# A nanobody at the mixed acidic and greasy surface of a deaminase-domain protein

The target is a CMP/dCMP-type deaminase domain-containing protein from the fungus Lithohypha guttulata, and the binder is a nanobody. The site poses a chemical problem because it asks for several things at once. Target residues D23 and D24 put negative charge on a helix. L53, V54, L80, I84 and P86 form a greasy surface, and S49, D50 and S52 add a polar loop beside L47. A binder has to satisfy charge, oil and exposed backbone together.

Target sequence: MTDPIKLHPPTIFLQALLDCITDDITPLSAPAMNEKGTKLFGAAVLLKSDLSLVLAGTNHESASPLNHGETWTVSQFFNLPVEIRPNPKDCLFLSTHEPCSLCINAIVWSGFDNFVYVWDYAETDKLFGISGDLEVWRDCFYHGPEHDYGHNLTDVGTMNGEIAKDGSAHKVELYKRINPKFVARSIQEILDAVPSAEREQWETKLQKVKTDYGRLSPTFCQRTGVTQ

Starting nanobody: QVQLVESGGGLVQAGGSLTLSCVASGRTSIIKVMGWFRQAPGKEREFVAAIRWIDGITNYADSVKGRFTISRDDAKNTVYLQMNSLKPEETAVYYCAASKYGLVYPEEEKYKYWGQGTQVTVSS

Co-folded model of the target and the binder:
Amino acid sequence: MTDPIKLHPPTIFLQALLDCITDDITPLSAPAMNEKGTKLFGAAVLLKSDLSLVLAGTNHESASPLNHGETWTVSQFFNLPVEIRPNPKDCLFLSTHEPCSLCINAIVWSGFDNFVYVWDYAETDKLFGISGDLEVWRDCFYHGPEHDYGHNLTDVGTMNGEIAKDGSAHKVELYKRINPKFVARSIQEILDAVPSAEREQWETKLQKVKTDYGRLSPTFCQRTGVTQ
Amino acid sequence: QVQLVESGGGLVQAGGSLTLSCVASGRTSIIKVMGWFRQAPGKEREFVAAIRWIDGITNYADSVKGRFTISRDDAKNTVYLQMNSLKPEETAVYYCAASKYGLVYPEEEKYKYWGQGTQVTVSS
């Protein structure tokens, strides 16, 4: 099982991910966003060995609500001719927005052992106005603090949502980001691994790519003040 | 920017052999796969063979398997296509192509960089 943070030097890894978003995902999402009501949810598969692109995708929800960026990309991955298709365990999975419970299962069941995301659930809600993924975790999976279905609390990762039974805010682990099946990392965790001398430069690069990609969303522009 | 220059084309009798070369220059670090396509008169351009630079994994069109061999020389940034048992229907302009994708894709739209082509004529 591969931890994305340990796969390559963080600056090389960041550059490959940022280039993929800019060069490979954006061209797919930009046309779909304006004409087809897509939610700007992009994904890509890269090779672990050299971070070269296998394929990229975006959501196709006008045809089916199940066609999220991740599920669509997984589907297209298995449409590749068997002769050239890499083993999923040799691949790195990139998602622009933290995958929902449906997409996490699609990624894992397909044999991928990792994913990296740019915006988490809270950021997706706040900046893009899309809260359905968090709502499914909260309403269908979370049992509340007085009931523990055998989750190992000592394995609690970064909190990825706020759930309030009584109207108060508190952080709850919605799923284990580090577990025996996969390792999930935010792109921020990769940036935090960059040597301190270079970190400000790379933070600027990351913010530019996030702004340029987010600008495709009218809601993002409204909520951030960025001109579309 | 990447430049690809083919060489080695020419006239050969049916059943004969020919080796094509393609030298990559410029910003070659972005190249992950190199390959060959061909276009016969009045036909669409078709895939012939491709090789992944990092490990030498190959893909061949069914029509050339067992007769054509693609290989690479890292030191020279050069890819070779050894063509044996040539048939008259393999008369075409052969193009070198390069891709940033990490798979040996047969679809030409995966290849961004192209050479000028070299003519291969197989006489009957």

Residues are numbered sequentially along each chain, not by an antibody scheme. In the starting nanobody, CDR1 supplies K32, which rests on S52, and CDR2 supplies I54, which lies against D50. CDR3 does most of the work: K100 forms a salt bridge with D24, Y101 covers L53 and V54, the G102 backbone hydrogen-bonds to the L53 backbone, and L103, V104 and Y105 meet the greasy patch.

Every structure here, and every gain, loss or tie, is a computed estimate rather than a laboratory measurement. Each trial is compared with the parent sequence, the best design so far.

## Trial 1: K100A

The mutation is K100A, in CDR3. Predicted affinity is lower, and the parent sequence stays. In the parent, the K100 side chain forms a salt bridge with target D24. A100 has no charge and little reach, and makes only marginal contact with S52 and L53. The likely reason is the lost charge pairing, which leaves an acidic target residue without its partner.

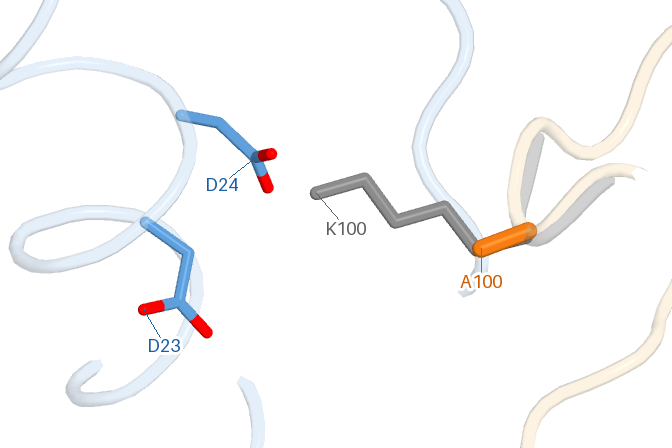
K100A in close-up with target residues D23 and D24; the old side chain is gray, the new one orange and the target blue. The close-ups each come from a single predicted structure, whose polar contacts are dashed; the description keeps to bonds found in a majority of the models.

## Trial 2: K32G

The mutation is K32G, in CDR1. It is predicted to be strongly deleterious, so K32 is retained. K32 rests on target S52 in the parent sequence. Glycine has no side chain to take over that contact, and the model no longer settles on a reliable arrangement, so nothing can be read from G32 itself. The missing side chain probably matters, though one contact with a serine hardly accounts for so large a predicted loss.

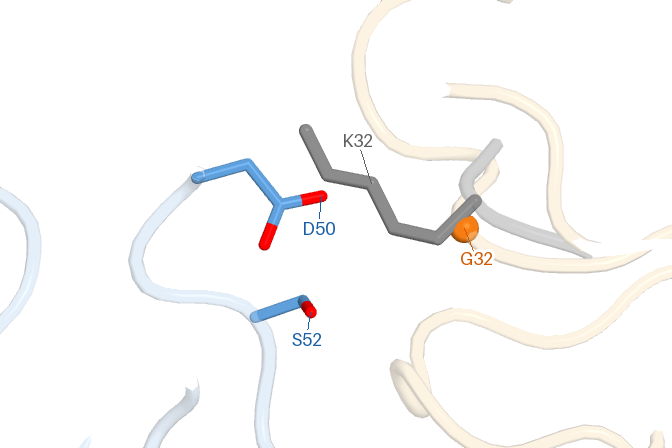
K32G in close-up, with target residues D50 and S52.

## Trial 3: K100R

The mutation is K100R, which swaps one positive side chain for another. Predicted affinity decreases, and K100 stays in the parent sequence. The salt bridge to target D24 is present both before and after, so the contacts do not explain the loss. Arginine is bulkier than lysine and spreads its charge over a wider group, which may suit this spot less well. Positive charge alone does not seem to be enough here.

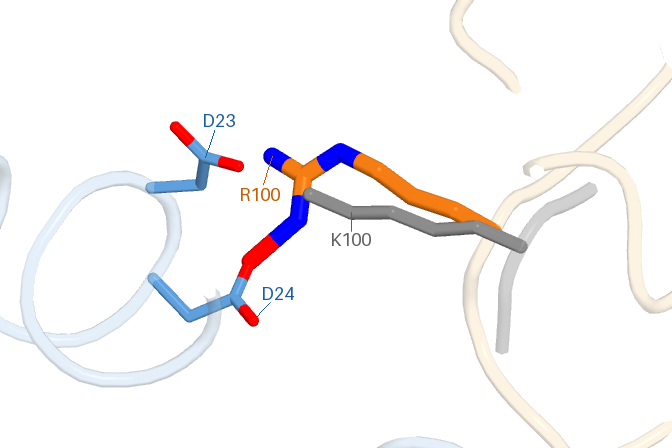
K100R in close-up, with target residues D23 and D24.

## Trial 4: K100V + Y101R

Two neighboring CDR3 mutations are made together, K100V + Y101R. The pair is predicted to diminish binding severely, and neither is kept. In the parent sequence K100 pairs with target D24, while Y101 lies over L53 and V54. The pair removes the charge from position 100 and puts a new one where an aromatic ring covered greasy residues. That mismatch is a plausible cause, but the modelled pose is unreliable and the two effects cannot be separated.

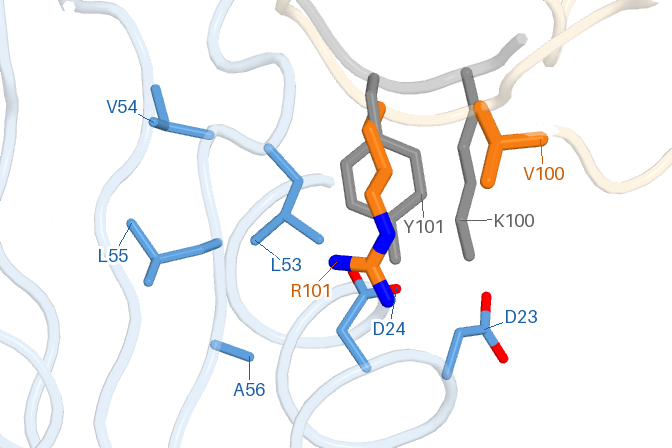
K100V + Y101R in close-up, with target residues D23, D24, L53, V54, L55 and A56.

## Trial 5: K100R + K110Y

K100R returns, now joined by K110Y further along CDR3. Predicted affinity is far lower than for the parent sequence, which is unchanged. K100 holds the salt bridge to target D24, whereas K110 has no steady contact with the target. K100R alone already gave a predicted loss, and the larger drop here suggests that K110Y adds harm. With no dependable pose, the contacts cannot show how.

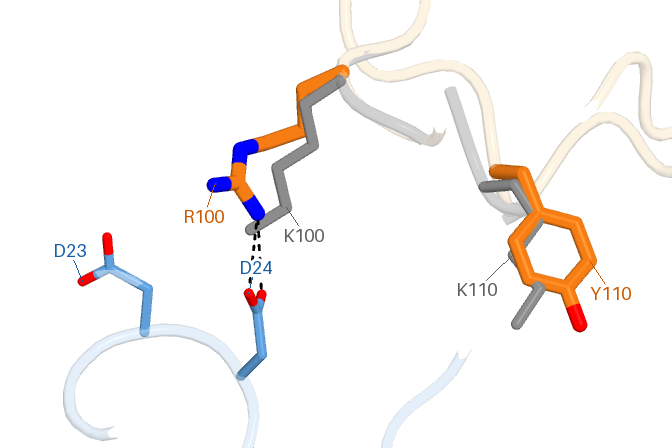
K100R + K110Y in close-up, with target residues D23 and D24.

## Trial 6: N59Q + K100A

This trial joins N59Q, in CDR2, to K100A. The combination is predicted to be very harmful, and the parent sequence stands. N59 makes only slight contact with target I84, while K100 carries the salt bridge to D24. Losing that charge probably accounts for part of the drop, since K100A alone was predicted to weaken binding. N59Q may add to it, but the model gives no trustworthy placement for either new residue.

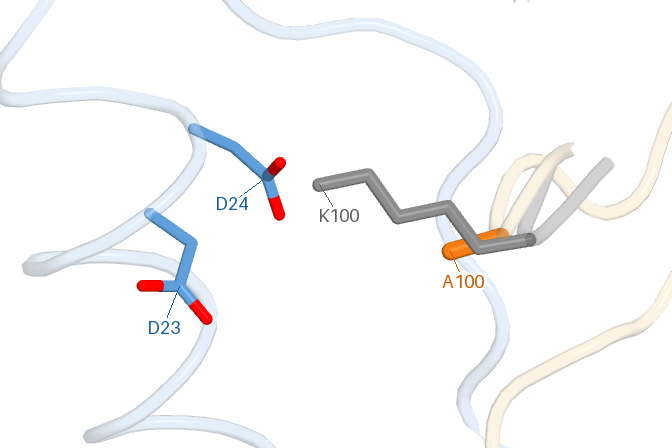
The K100A part of the double mutant in close-up, with target residues D23 and D24.

## Trial 7: P106W

The mutation is P106W, late in CDR3. It is predicted to be strongly deleterious, and P106 remains. Proline touches target I84 only lightly in the parent sequence, whereas W106 lies against P81. A new aromatic contact therefore appears without any predicted benefit. Tryptophan is much larger than proline, and its bulk may disturb the loop around it.

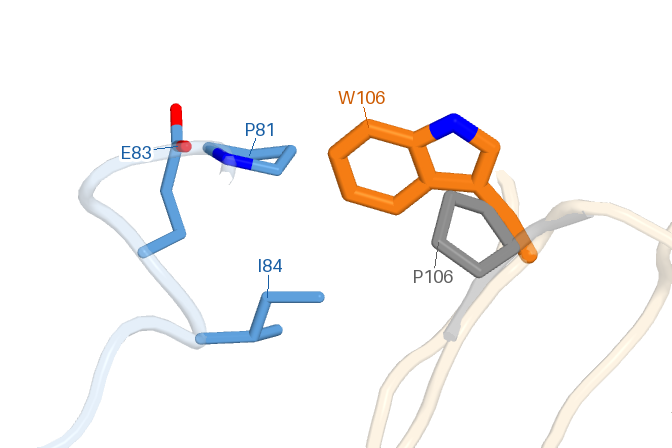
P106W in close-up, with target residues P81, E83 and I84.

## Trial 8: L103M

The mutation is L103M, in the middle of CDR3. Predicted affinity falls sharply, and L103 is kept. Leucine sits against target V54 and P86; methionine keeps both and adds I84. On contacts alone this looks like an improvement, so they do not explain the result. One possibility is that methionine's long, flexible side chain is costly to hold in place.

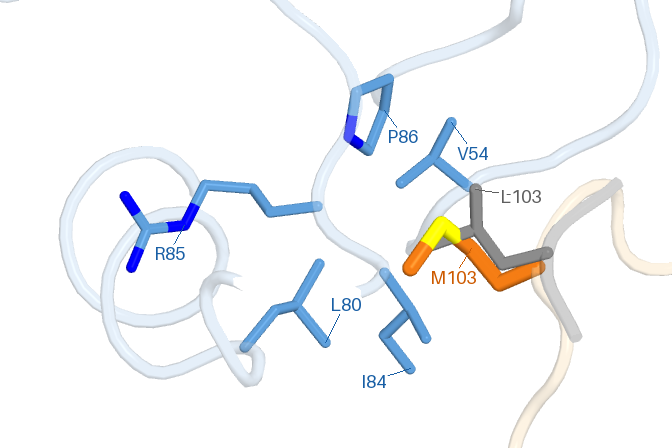
L103M in close-up, with target residues V54, L80, I84, R85 and P86.

## Trial 9: L103I + Y105G

Two CDR3 mutations are combined, L103I + Y105G. Together they are predicted to diminish binding greatly, and the parent sequence is not replaced. L103 lies against target V54 and P86. The Y105 side chain hydrogen-bonds to the V54 backbone and also covers L80 and I84. Glycine can do none of this, so Y105G is the likelier culprit, but the pairing leaves L103I unjudged. No reliable pose emerges.

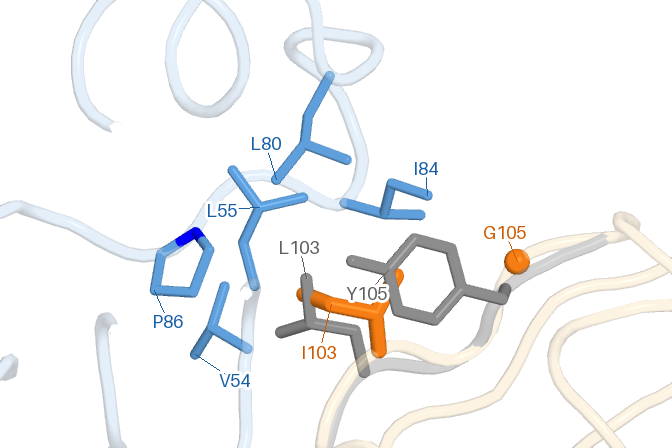
L103I + Y105G in close-up, with target residues V54, L55, L80, I84 and P86.

## Trial 10: N59S + G102R

The mutations are N59S in CDR2 and G102R in CDR3. Predicted affinity is much lower, and both original residues stay. N59 brushes target I84, while the G102 backbone hydrogen-bonds to the L53 backbone. Arginine places a large, charged side chain where there was none, close to a greasy residue, and that may crowd the backbone pairing. The model offers no confident arrangement to confirm it, and N59S could contribute.

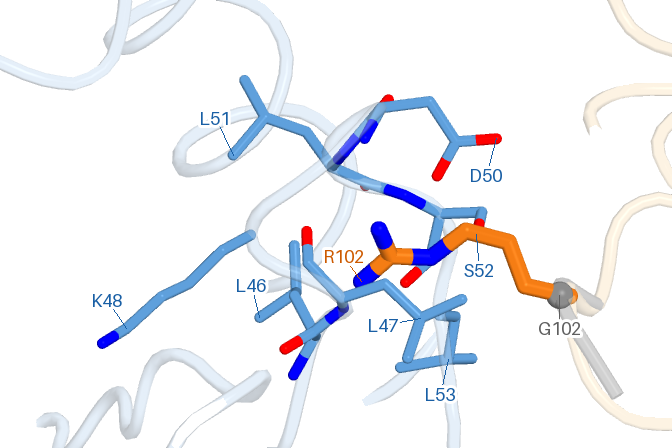
G102R, laid onto the earlier design's pose, with target residues L46, L47, K48, D50, L51, S52 and L53.

## Trial 11: I54F + I57L

Two CDR2 mutations are made together, I54F + I57L. The pair is predicted to be beneficial, and both are carried into a new parent sequence. I54 lies against target D50 alone, while F54 reaches L47, S49 and D50. Position 57 has no steady contact before or after. Phenylalanine's larger greasy surface probably helps most, particularly beside L47, although I57L was not tested separately.

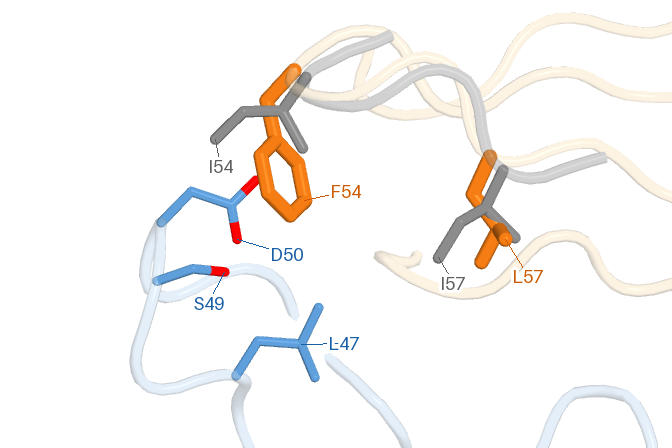
I54F + I57L in close-up, with target residues L47, S49 and D50.

## Trial 12: L103V

The mutation is L103V. It is predicted to boost binding, and V103 joins the parent sequence. L103 meets target V54 and P86; V103 meets both and adds I84. Nearby, N59 now rests on I84 while Y105 gives up its contact with that residue. M103 touched the same three residues with the opposite predicted outcome, so the contact list is not the explanation. Valine's compact, stiffer side chain may simply fit better.

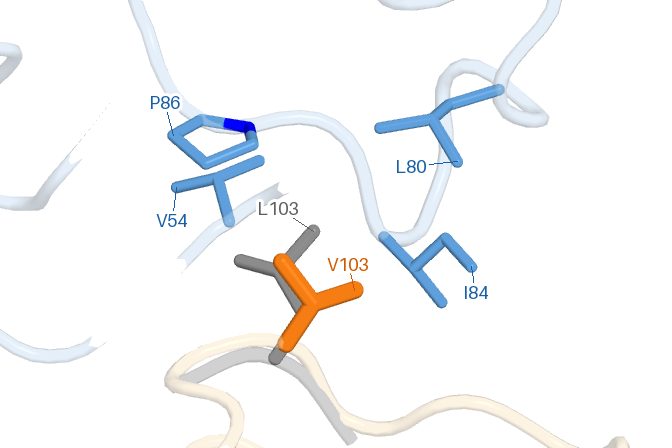
L103V in close-up, with target residues V54, L80, I84 and P86.

## Trial 13: V103I + V104P

Two adjacent CDR3 mutations are tried, V103I + V104P. Predicted affinity is higher, and both enter the parent sequence. V103 lies against target V54, I84 and P86; I103 trades V54 for L80 and keeps the other two. Position 104 rests on I84 as valine and as proline alike. Isoleucine's extra bulk may fill the greasy surface better, and proline may stiffen the loop, but the trial cannot divide the credit.

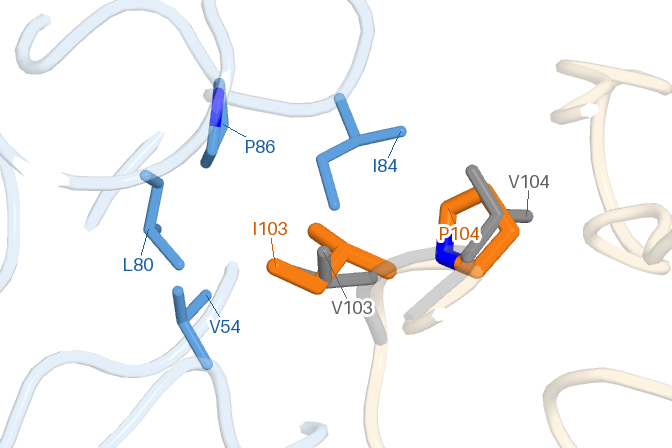
V103I + V104P in close-up, with target residues V54, L80, I84 and P86.

## Trial 14: L57F

The mutation is L57F, in CDR2. It is predicted to be neutral, so L57 stays in the parent sequence. Leucine makes only fleeting contact with target E83 and I84, whereas F57 lies firmly against I84. A greasy ring on a greasy residue is reasonable chemistry, yet it brings no predicted gain, perhaps because N59, I103 and P104 already cover I84.

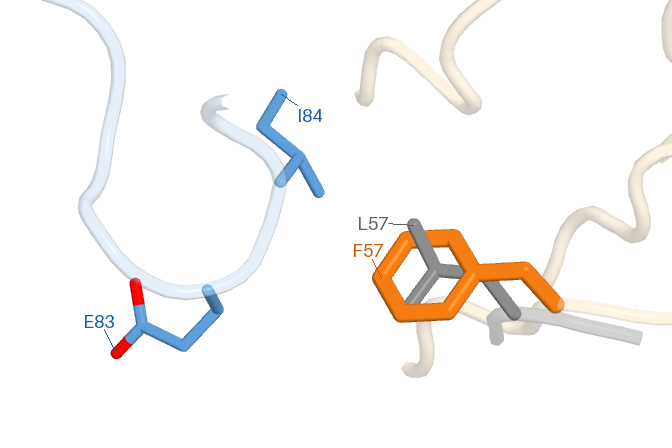
L57F in close-up, with target residues E83 and I84.

## Trial 15: Y101H

The mutation is Y101H, in CDR3. Predicted affinity decreases, and Y101 is retained. Both side chains lie against target L53, so the partner is unchanged. Histidine's ring is smaller and more polar than tyrosine's, which probably makes it a poorer cover for leucine.

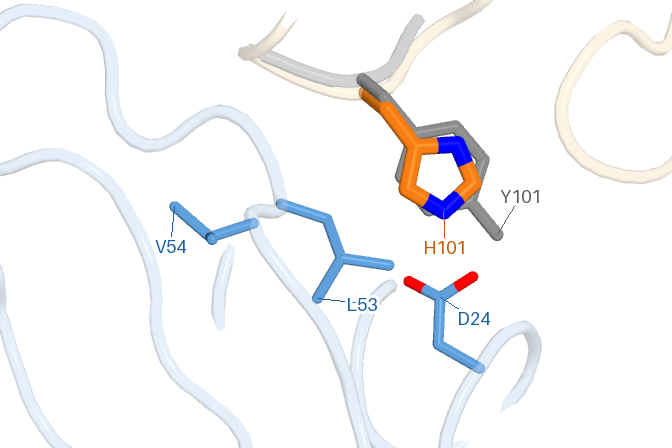
Y101H in close-up, with target residues D24, L53 and V54.

## Trial 16: Y101F + I103W

The mutations are Y101F + I103W, both in CDR3. The pair is predicted to be severely harmful, and the parent sequence stays. F101 keeps the contact with target L53, but W103 holds only I84, where I103 also covered L80 and P86. Other contacts shift: R27 forms a salt bridge with D19 and the K32 side chain hydrogen-bonds to the D50 backbone, while F54 leaves L47 and both N59 and P104 leave I84. Tryptophan is probably too large for position 103, though Y101F may share the blame.

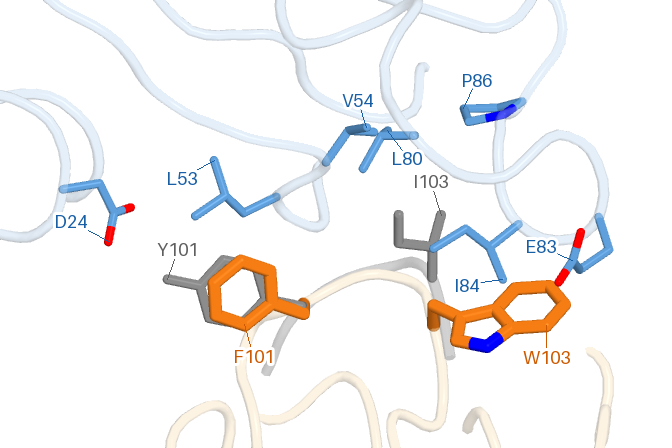
Y101F + I103W in close-up, with target residues D24, L53, V54, L80, E83, I84 and P86.

## Trial 17: N59Q + Y101V

The mutations are N59Q in CDR2 and Y101V in CDR3. Predicted affinity drops steeply, and neither is adopted. Q59 still rests on target I84 and V101 still touches L53. Around them, K100 switches its salt bridge from D24 to D23, and F54 loses D50. Valine offers less surface than tyrosine and no aromatic ring, a likely weakness, but N59Q cannot be cleared.

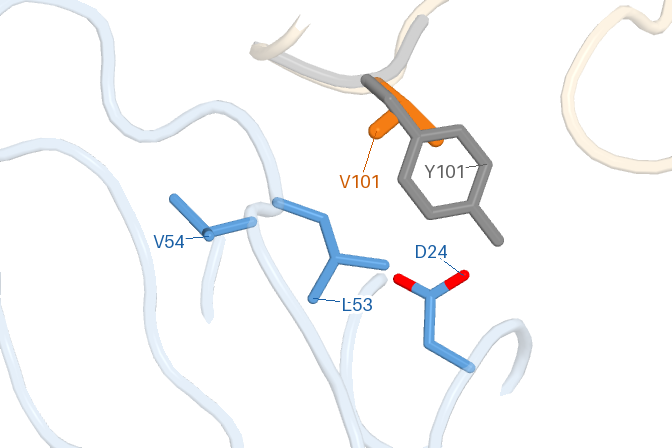
The Y101V part of the double mutant in close-up, with target residues D24, L53 and V54.

## The best design

The best design is the parent sequence set in trial 13. It differs from the starting nanobody by I54F + I57L + L103I + V104P, and its predicted affinity is far higher.

Final nanobody: QVQLVESGGGLVQAGGSLTLSCVASGRTSIIKVMGWFRQAPGKEREFVAAIRWFDGLTNYADSVKGRFTISRDDAKNTVYLQMNSLKPEETAVYYCAASKYGIPYPEEEKYKYWGQGTQVTVSS

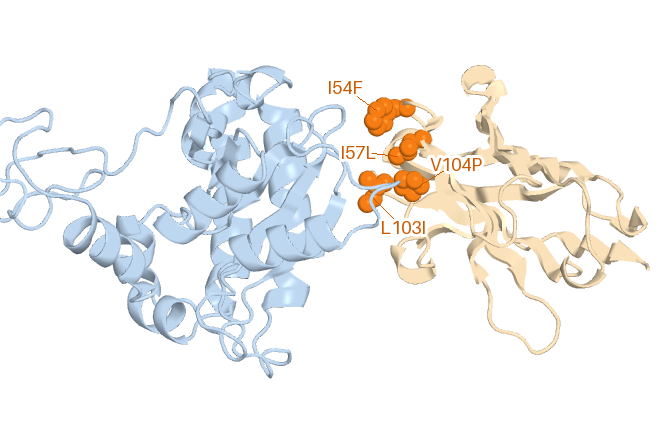
The whole final complex, with the target pale blue, the binder pale orange and the side chains that differ from the start as orange spheres.

## What this target wants from a binder

The predictions favor a lysine at binder position 100, facing target D24. Alanine loses the charge and arginine keeps it, yet both are predicted to be worse. K32 also deserves to stay, given the large predicted cost of glycine there.

Position 101 favors tyrosine over L53. Histidine is predicted to be worse by itself, while arginine, phenylalanine and valine failed only in pairs. Glycine at 102 keeps its backbone bond to L53, and Y105 bonds to the V54 backbone while covering L80. Changes at both positions came with other mutations, so the case for keeping them is strong but not isolated.

Position 103 calls for a compact, branched greasy side chain against L80, I84 and P86. Valine is predicted to improve on leucine, and isoleucine does well beside P104. Methionine is predicted to be poor despite good contacts, and tryptophan looks too big. In CDR2, phenylalanine at 54 appears to suit L47, S49 and D50, while position 57 tolerates leucine or phenylalanine equally. N59 is best left alone, since its replacements were never tested separately.

What to avoid is bulk at 106, charge placed over the greasy patch, and the assumption that more contacts mean tighter predicted binding.